The binder covers a surface of Vsr, an archaeal DNA mismatch endonuclease, that runs from the N-terminal tail and its adjoining helix across loops rich in aromatic residues and prolines. Charged side chains lie among these greasy patches.

The target sequence is: MDRISPAERSKIMSKIKAKNTKAEIILRKELWKLGIRGYRIHYNIPGKPDIAFVSKKIAIFIDGDFWHGYLWKYKGMIPPRQYWQDKIEKNMLRDQRINTELKNMGWKVIRIWEHEVLNEMATVVNKLLREIQDRSEN

The starting design is a helical minibinder of 91 residues: SDSDEVVRLFSRAIEAAKRYGNDELVDLIEWVKGLHQSGLPLEGIRDAALSLRRIAVNIRDVSGIIDPDVERIIALLQEAIVTLERMIRNR

Computed backbone of the complex, before any changes:
Amino acid sequence: MDRISPAERSKIMSKIKAKNTKAEIILRKELWKLGIRGYRIHYNIPGKPDIAFVSKKIAIFIDGDFWHGYLWKYKGMIPPRQYWQDKIEKNMLRDQRINTELKNMGWKVIRIWEHEVLNEMATVVNKLLREIQDRSEN
Amino acid sequence: SDSDEVVRLFSRAIEAAKRYGNDELVDLIEWVKGLHQSGLPLEGIRDAALSLRRIAVNIRDVSGIIDPDVERIIALLQEAIVTLERMIRNR
Repeated sequence: MDRISPAERSKIMSKIKAKNTKAEIILRKELWKLGIRGYRIHYNIPGKPDIAFVSKKIAIFIDGDFWHGYLWKYKGMIPPRQYWQDKIEKNMLRDQRINTELKNMGWKVIRIWEHEVLNEMATVVNKLLREIQDRSEN
Repeated sequence: SDSDEVVRLFSRAIEAAKRYGNDELVDLIEWVKGLHQSGLPLEGIRDAALSLRRIAVNIRDVSGIIDPDVERIIALLQEAIVTLERMIRNR
């Protein structure tokens, strides 16, 4: 088995920062199991949310714990170098900008930490069901 | 001790990451190892190790190649997580 070149390894790291495939899949399977339908994946609005209920204008993002600042800002785990701190801060600022843009377009923005999807699914589902109901009644 | 075992498992994962040639992964595992050695709460170290394991799994899935060093990193981080969970239970 041939090893991947250094340049190919760098491309792989770039791709994994843009992808939350396991947590996204697990959440979608749970929604399907519960009969929750009518969402699009990666719908073309600011931030291309992981899940979008287009008619209700609910945008759902699943944020990686490391890349979006959970470990740093909520667990006090300061990243080892300015390089990592800059990457995470840039992502957090972009998240805030996307939240504002979507809210200005009439979208409800829900951000869920990756660990919540993996370890606290019942809490995630209860929150989503409540938000979906609230938008339907308004 | 279980704490020494966690350090050893992280050290072995670092060596596998060096053989794989991913400097960013080396940095991150060294970071978590250093935090553990500095006495940060075990729950934080366990959560960080879980995040690193997920990164390694994503490297495997995106690459589409079974690399023995990547598989070793995943396994060693999983062993560290199990050991950390035992330490949390037993304190």

All structures here are computer models, and the effects on binding are predicted from them rather than measured. Each mutant is made from the working design, the best one so far, and compared with it. Substitutions always refer to the binder.

What does N58M do in the binder's third helix? It is predicted to weaken binding greatly. Asn58 rests against the target's Ile16, which might seem a suitable partner for methionine. However, the mutant cannot be placed reliably on the target, so there are no new contacts to explain the result.

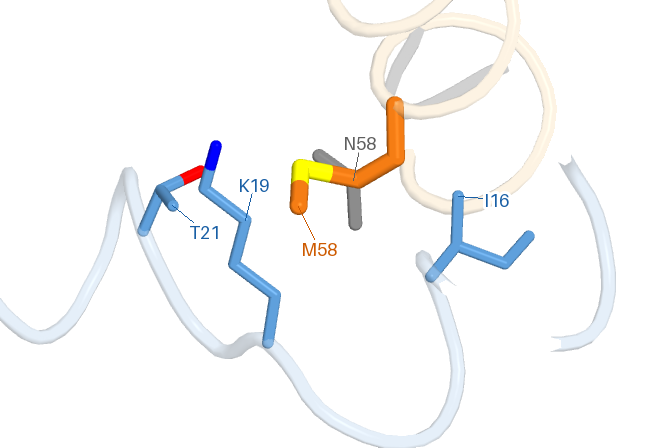
N58M is laid onto the earlier design's pose, with the old side chain gray, the new one orange, and target residues Ile16, Lys19 and Thr21 blue. In every panel, a dashed line is a polar contact in that particular model; the text goes by what most predictions agree on, which may be fewer bonds.

How does L40H/I59L fare, changing a loop and the third helix? The pair is expected to help, and it becomes the working design. Leu40 only grazes the target's Met77, whereas His40 lies against it and hydrogen-bonds to the backbone of target Lys75. Histidine offers both a flat ring and polar nitrogens, which may suit this loop. At position 59, leucine keeps the contact with target Ile12 but loses Met13. This mutant alone cannot separate the two effects.

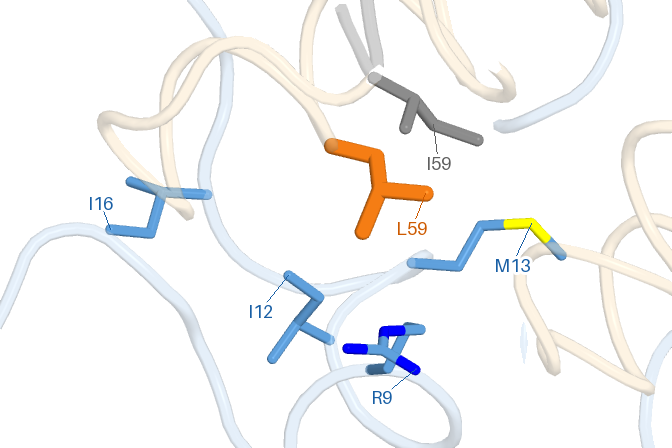
I59L is shown with target residues Arg9, Ile12, Met13 and Ile16.

What if L59I restores the isoleucine while His40 stays? This is predicted to strengthen binding and is carried forward. Both side chains touch target Ile12, so their direct contacts do not explain the preference. Elsewhere, the binder's Asn22 gains a hydrogen bond to the backbone of target Ser10, and its Asp47 and Arg54 form salt bridges with target Lys75 and Asp65, respectively. The working design now differs from the start only by L40H, which can therefore be credited with a predicted gain of its own.

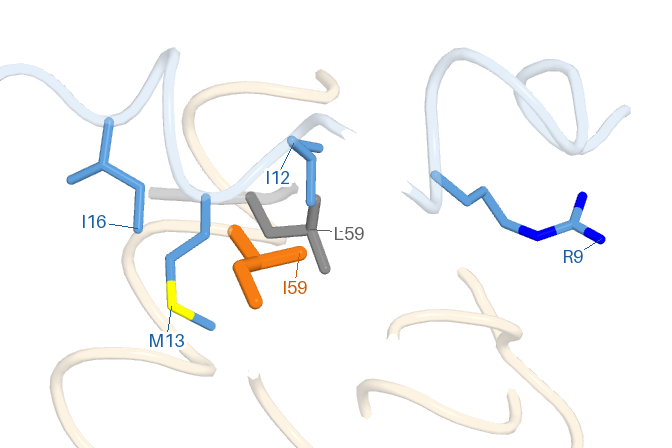
L59I appears beside target residues Arg9, Ile12, Met13 and Ile16.

What follows from N22D/W31F, in the first loop and second helix? A large loss of binding is predicted, and the model finds no dependable placement. In the working design, Asn22 hydrogen-bonds to the backbone of target Arg9 and Ser10. The binder's Trp31 nestles among target Phe66, Met77, Ile78, Pro79 and Pro80, and hydrogen-bonds to the Ile78 backbone. Neither new side chain can donate a hydrogen bond, and phenylalanine is smaller than tryptophan, so either substitution could be responsible.

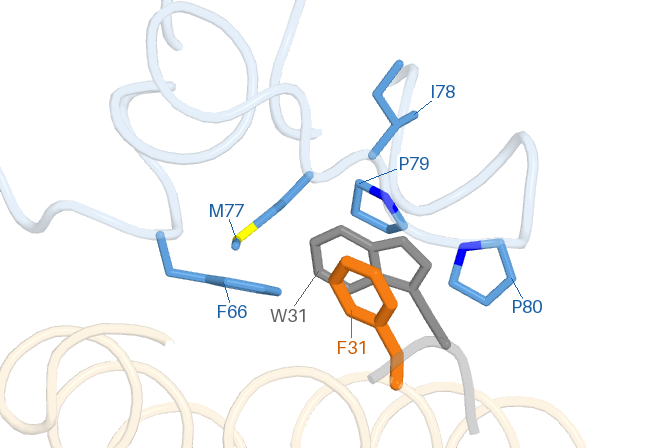
W31F is drawn with target residues Phe66, Met77, Ile78, Pro79 and Pro80.

Does D27E/H40N make a difference? Predicted binding is about the same, so the working design stays. Asp27, on the second helix, forms a salt bridge with target Arg81 and a hydrogen bond with Trp84. The longer Glu27 keeps these and also leans against target Pro80, Arg81 and Trp84. Asn40, though, gives up the histidine's hold on target Lys75 and Met77. A gain at one site may offset a loss at the other.

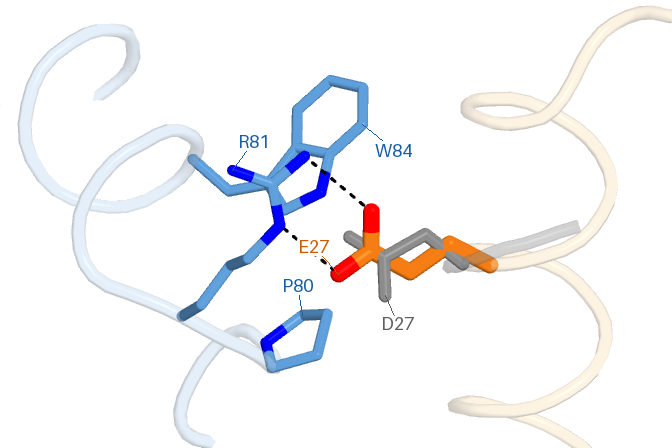
D27E is shown with target residues Pro80, Arg81 and Trp84.

How about an aromatic ring on the second helix, with D27F? It is expected to hurt badly. Phe27 touches target Trp67, Pro80 and Trp84, but cannot make the salt bridge to Arg81 or the hydrogen bond to Trp84. The binder's Asn22 also loses its bonds to the target backbone. Extra nonpolar contact apparently cannot replace what the carboxylate provides.

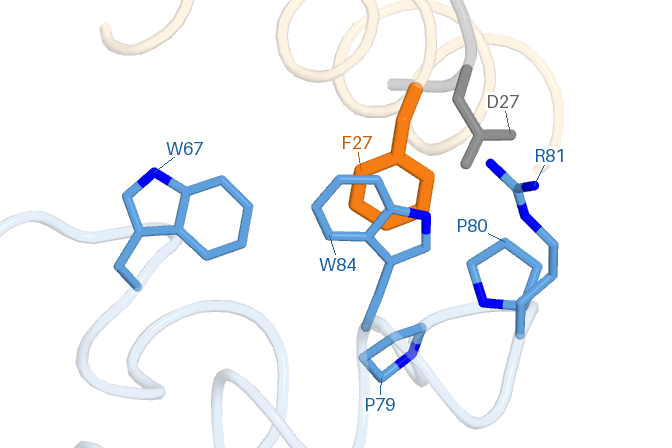
D27F appears among target residues Trp67, Pro79, Pro80, Arg81 and Trp84.

What happens with D27Y/H40E? Binding is predicted to be much weaker, and no trustworthy arrangement of the complex emerges. The substitutions remove both the acid paired with target Arg81 and the histidine that engages target Lys75 and Met77. Either loss is a plausible cause, though their shares are unknown.

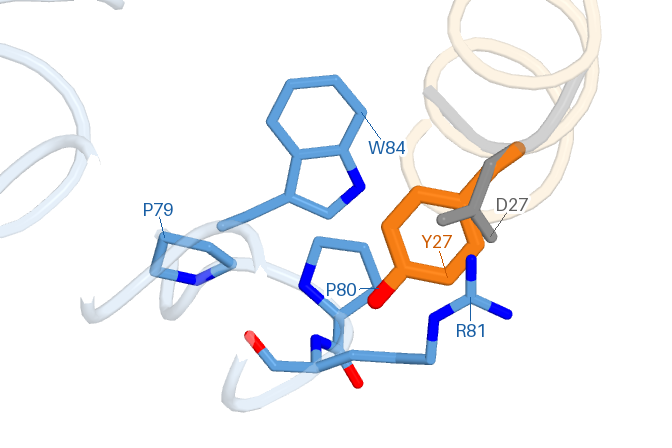
D27Y is laid onto the earlier design's pose near target residues Pro79, Pro80, Arg81 and Trp84.

What do the smaller side chains of L35A/H40S bring? They are predicted to weaken binding sharply. Leu35, on the second helix, and His40 both press against target Met77. Ala35 hardly reaches it, and Ser40 makes no lasting contact with the target. The binder's Ile45 now meets Met77, but its Asn22 loses its hydrogen bonds. The result suggests that this methionine is best surrounded by substantial side chains.

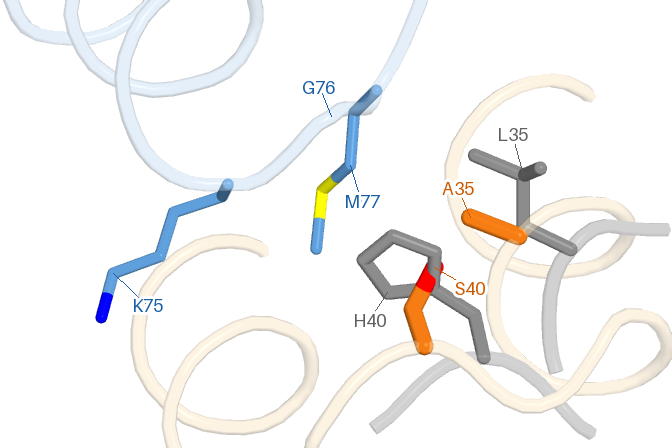
L35A/H40S is shown with target residues Lys75, Gly76 and Met77.

What is the effect of D23P, at the start of the second helix? It is expected to be roughly neutral and is not kept. Asp23 has no consistent partner, while Pro23 touches target Ser10. Proline is often tolerated in a helix's first turn. Its new contact may be balanced by the loss of binder Asn22's bond to Ser10 and binder Arg54's salt bridge to target Asp65.

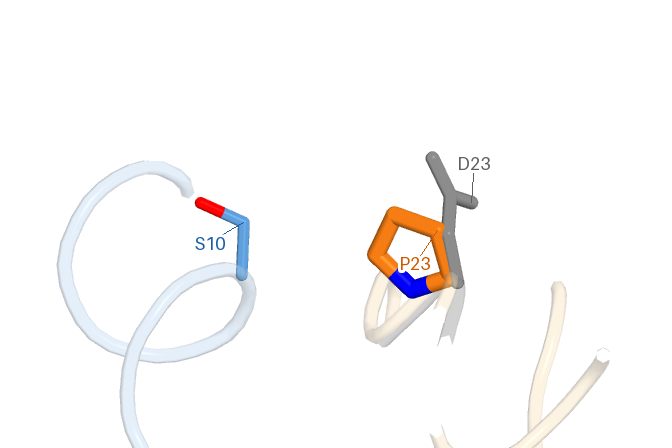
D23P is drawn next to target residue Ser10.

How do the serines of N22S/G44S compare? Together they are expected to hurt. Ser22 merely brushes target Arg9 and Met13, perhaps being too short to reach the backbone as asparagine does. Ser44, on the third helix, makes fuller contact with target Met77 than glycine. Some contacts form elsewhere, but the binder's Glu24 and Asp27 lose their respective hydrogen bonds to target Tyr83 and Trp84.

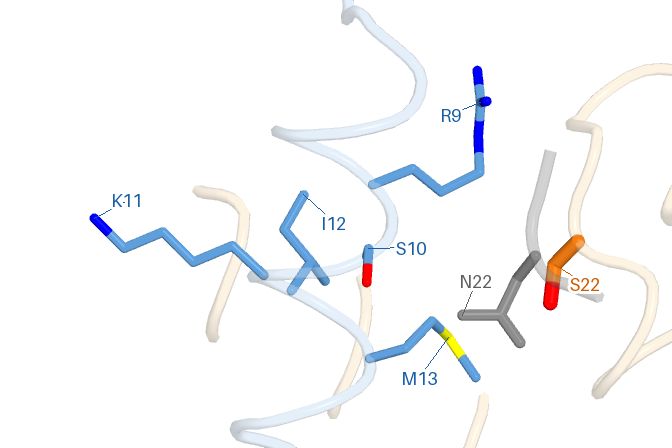
N22S appears with the target stretch from Arg9 to Met13.

Where does G44Q/I66L lead? Weaker binding is predicted. Gln44 reaches target Met77, but the binder's Leu35 and His40 both lose touch with it, and His40 no longer bonds to target Lys75. Glutamine may be displacing better partners. In the binder's last loop, Ile66 only skims target Met1 and Leu66 has no stable contact, although that substitution could still contribute.

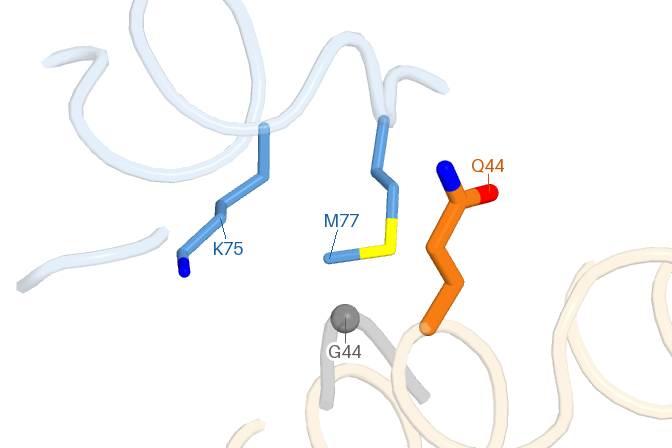
G44Q is shown with target residues Lys75 and Met77.

What comes of R54N/I59V, both on the third helix? The pair is predicted to leave binding essentially unchanged and is not adopted. Arg54 forms salt bridges with target Asp65 and Glu114 and touches Leu118, whereas Asn54 contacts Glu114 and hydrogen-bonds to it. Val59 still meets target Ile12. New contacts, from binder Ala48 to target Leu71 and from binder Ser51 to the backbone of target Phe66, may compensate for the lost charge pairing.

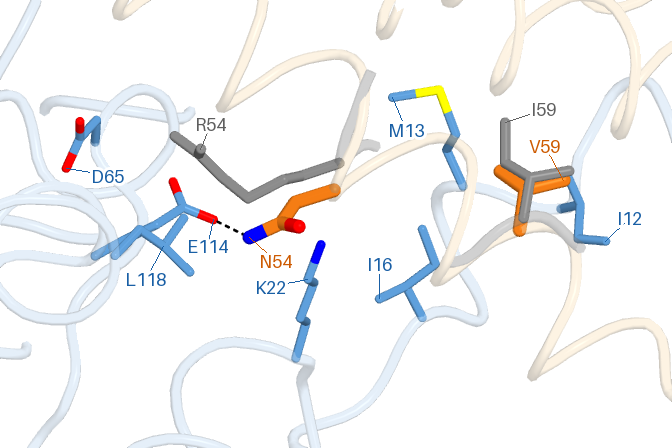
R54N/I59V is drawn with target residues including Ile12, Asp65, Glu114 and Leu118.

How does the second helix respond to L28M? The substitution is expected to hurt greatly. Leu28 sits against target Phe66 and Trp84, and Met28 keeps these partners while adding Trp67, so the local contacts do not explain the loss. Farther away, binder Asn22 loses its bonds to the target backbone and binder Glu24 no longer lies against target Tyr83. The longer, unbranched side chain may change how the helix is seated.

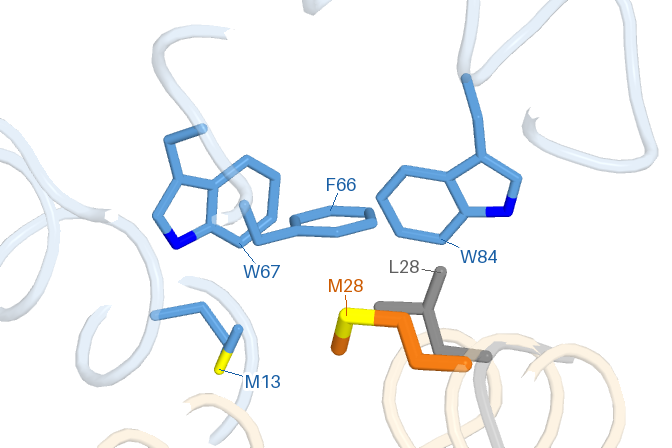
L28M appears among target residues Met13, Phe66, Trp67 and Trp84.

What about L28I/I65R? This mutant is predicted to weaken binding. Ile28 retains target Phe66 and Trp84, yet the same Asn22 and Glu24 contacts disappear as with methionine, hinting that leucine's exact shape matters. In the binder's last loop, Ile65 touches target Arg3 and Ile4, while Arg65 keeps only Ile4, possibly because like charges repel. Neither substitution can be blamed alone.

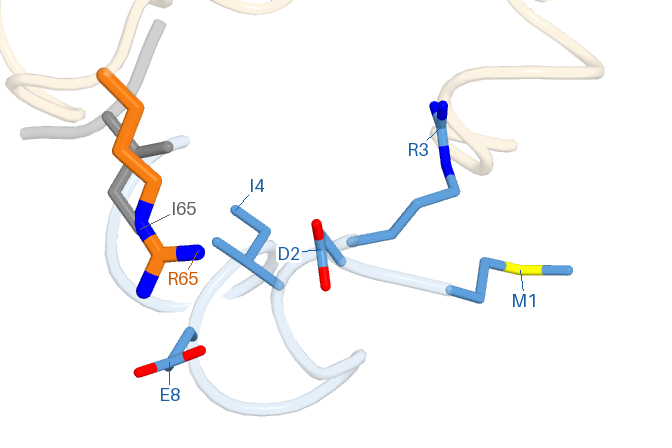
I65R is shown with target residues Met1, Asp2, Arg3, Ile4 and Glu8.

What if E24F/D27N replaces two acids on the second helix? Predicted binding falls steeply. Glu24 lies against target Met13, Tyr83 and Trp84 and hydrogen-bonds to Tyr83, whereas Phe24 trades Tyr83 for Trp67. Asn27 touches target Trp84 but has neither the hydrogen bond to it nor the salt bridge to Arg81. The binder's Tyr20 and Asn22 also let go of target Arg9. Despite its aromatic residues, this patch seems to need polar partners.

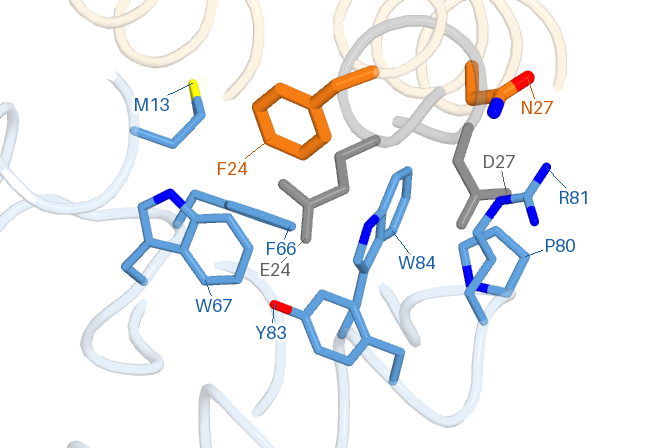
E24F/D27N is drawn with target residues including Met13, Trp67, Arg81, Tyr83 and Trp84.

How does D27E/L50K fare? It is predicted to strengthen binding and becomes the working design. Glu27 again keeps the salt bridge to target Arg81 and the hydrogen bond to Trp84 while fitting against both residues and Pro80, this time with His40 still in the binder. On the third helix, Leu50 has no regular contact and Lys50 just grazes target Asn119, while nearby binder Ala48 gains target Leu71. The contacts point toward Glu27, but neither substitution is tested alone.

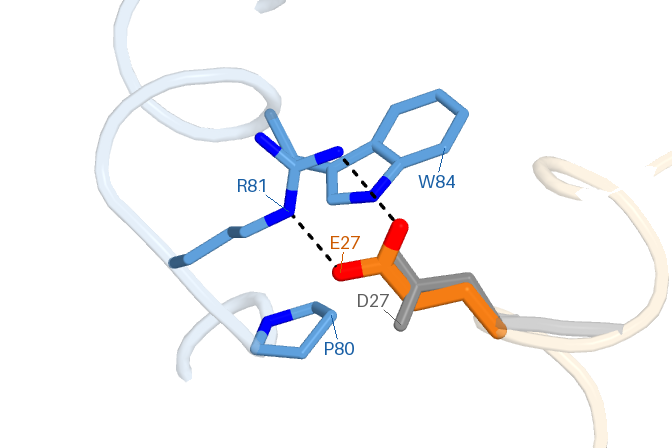
D27E appears beside target residues Pro80, Arg81 and Trp84.

What do the tyrosines of E27Y/S51Y do? They are expected to hurt severely. Tyr27 still lies against target Pro80, Arg81 and Trp84, but without the salt bridge or hydrogen bond. Ser51, on the third helix, lightly touches target Asp65, Phe66 and Leu71, whereas Tyr51 presses on Phe66 and Leu71. The binder shifts, pulling its Tyr20 away from target Arg9. Lost charge, added bulk or both may be the cause.

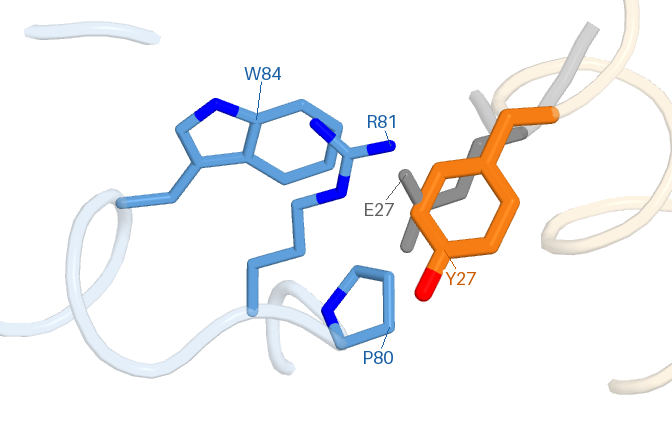
E27Y is shown with target residues Pro80, Arg81 and Trp84.

The best design overall carries D27E/L40H/L50K and is predicted, with a confidently modelled interface, to bind much more strongly than the start.

Its sequence is: SDSDEVVRLFSRAIEAAKRYGNDELVELIEWVKGLHQSGHPLEGIRDAAKSLRRIAVNIRDVSGIIDPDVERIIALLQEAIVTLERMIRNR

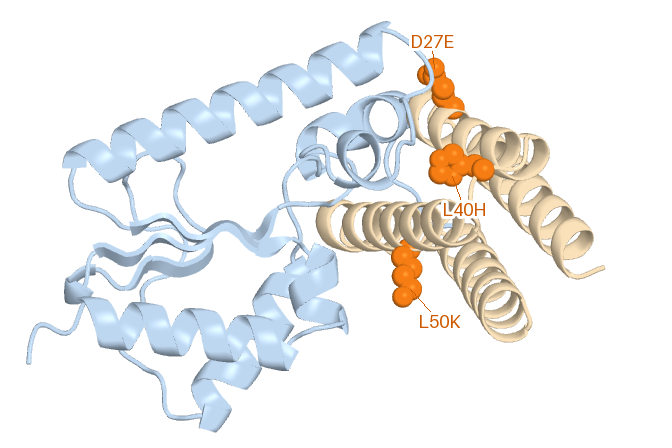
The final complex shows the target in pale blue and the binder in pale orange, with side chains that differ from the start as orange spheres.

Against this target, the predictions favor a closely fitted hydrophobic center with specific polar contacts around it. On the binder's second helix, Leu28 and Trp31 cover target Phe66, Trp84 and the stretch from Met77 to Pro80. Beside them, position 27 calls for an acid, probably best glutamate, to engage target Arg81 and Trp84, while binder Glu24 bonds to target Tyr83. Histidine is favored at position 40, where it bonds to the backbone of target Lys75 and joins binder Leu35 around Met77. Asparagine at position 22 holds the backbone of target Arg9 and Ser10, a link missing from many of the poorer mutants.

On the third helix, Ile55, Asn58, Ile59 and Val62 cover the target's Ile12 and Ile16 patch, with isoleucine preferred over leucine at position 59. The binder's Asp67 and Asp69 pair with target Arg3, though they are not varied, while the salt bridges of binder Arg54 appear replaceable.

The predictions argue against aromatic residues at position 27 and methionine at 28 or 58. Less certainly, since the substitutions come in pairs, they discourage shrinking positions 22, 31 or 35, enlarging 44 or 51, removing the acid at 24, and placing a positive charge at 65. Added nonpolar contact is generally not favored when it costs the hydrogen bonds and salt bridges around the second helix.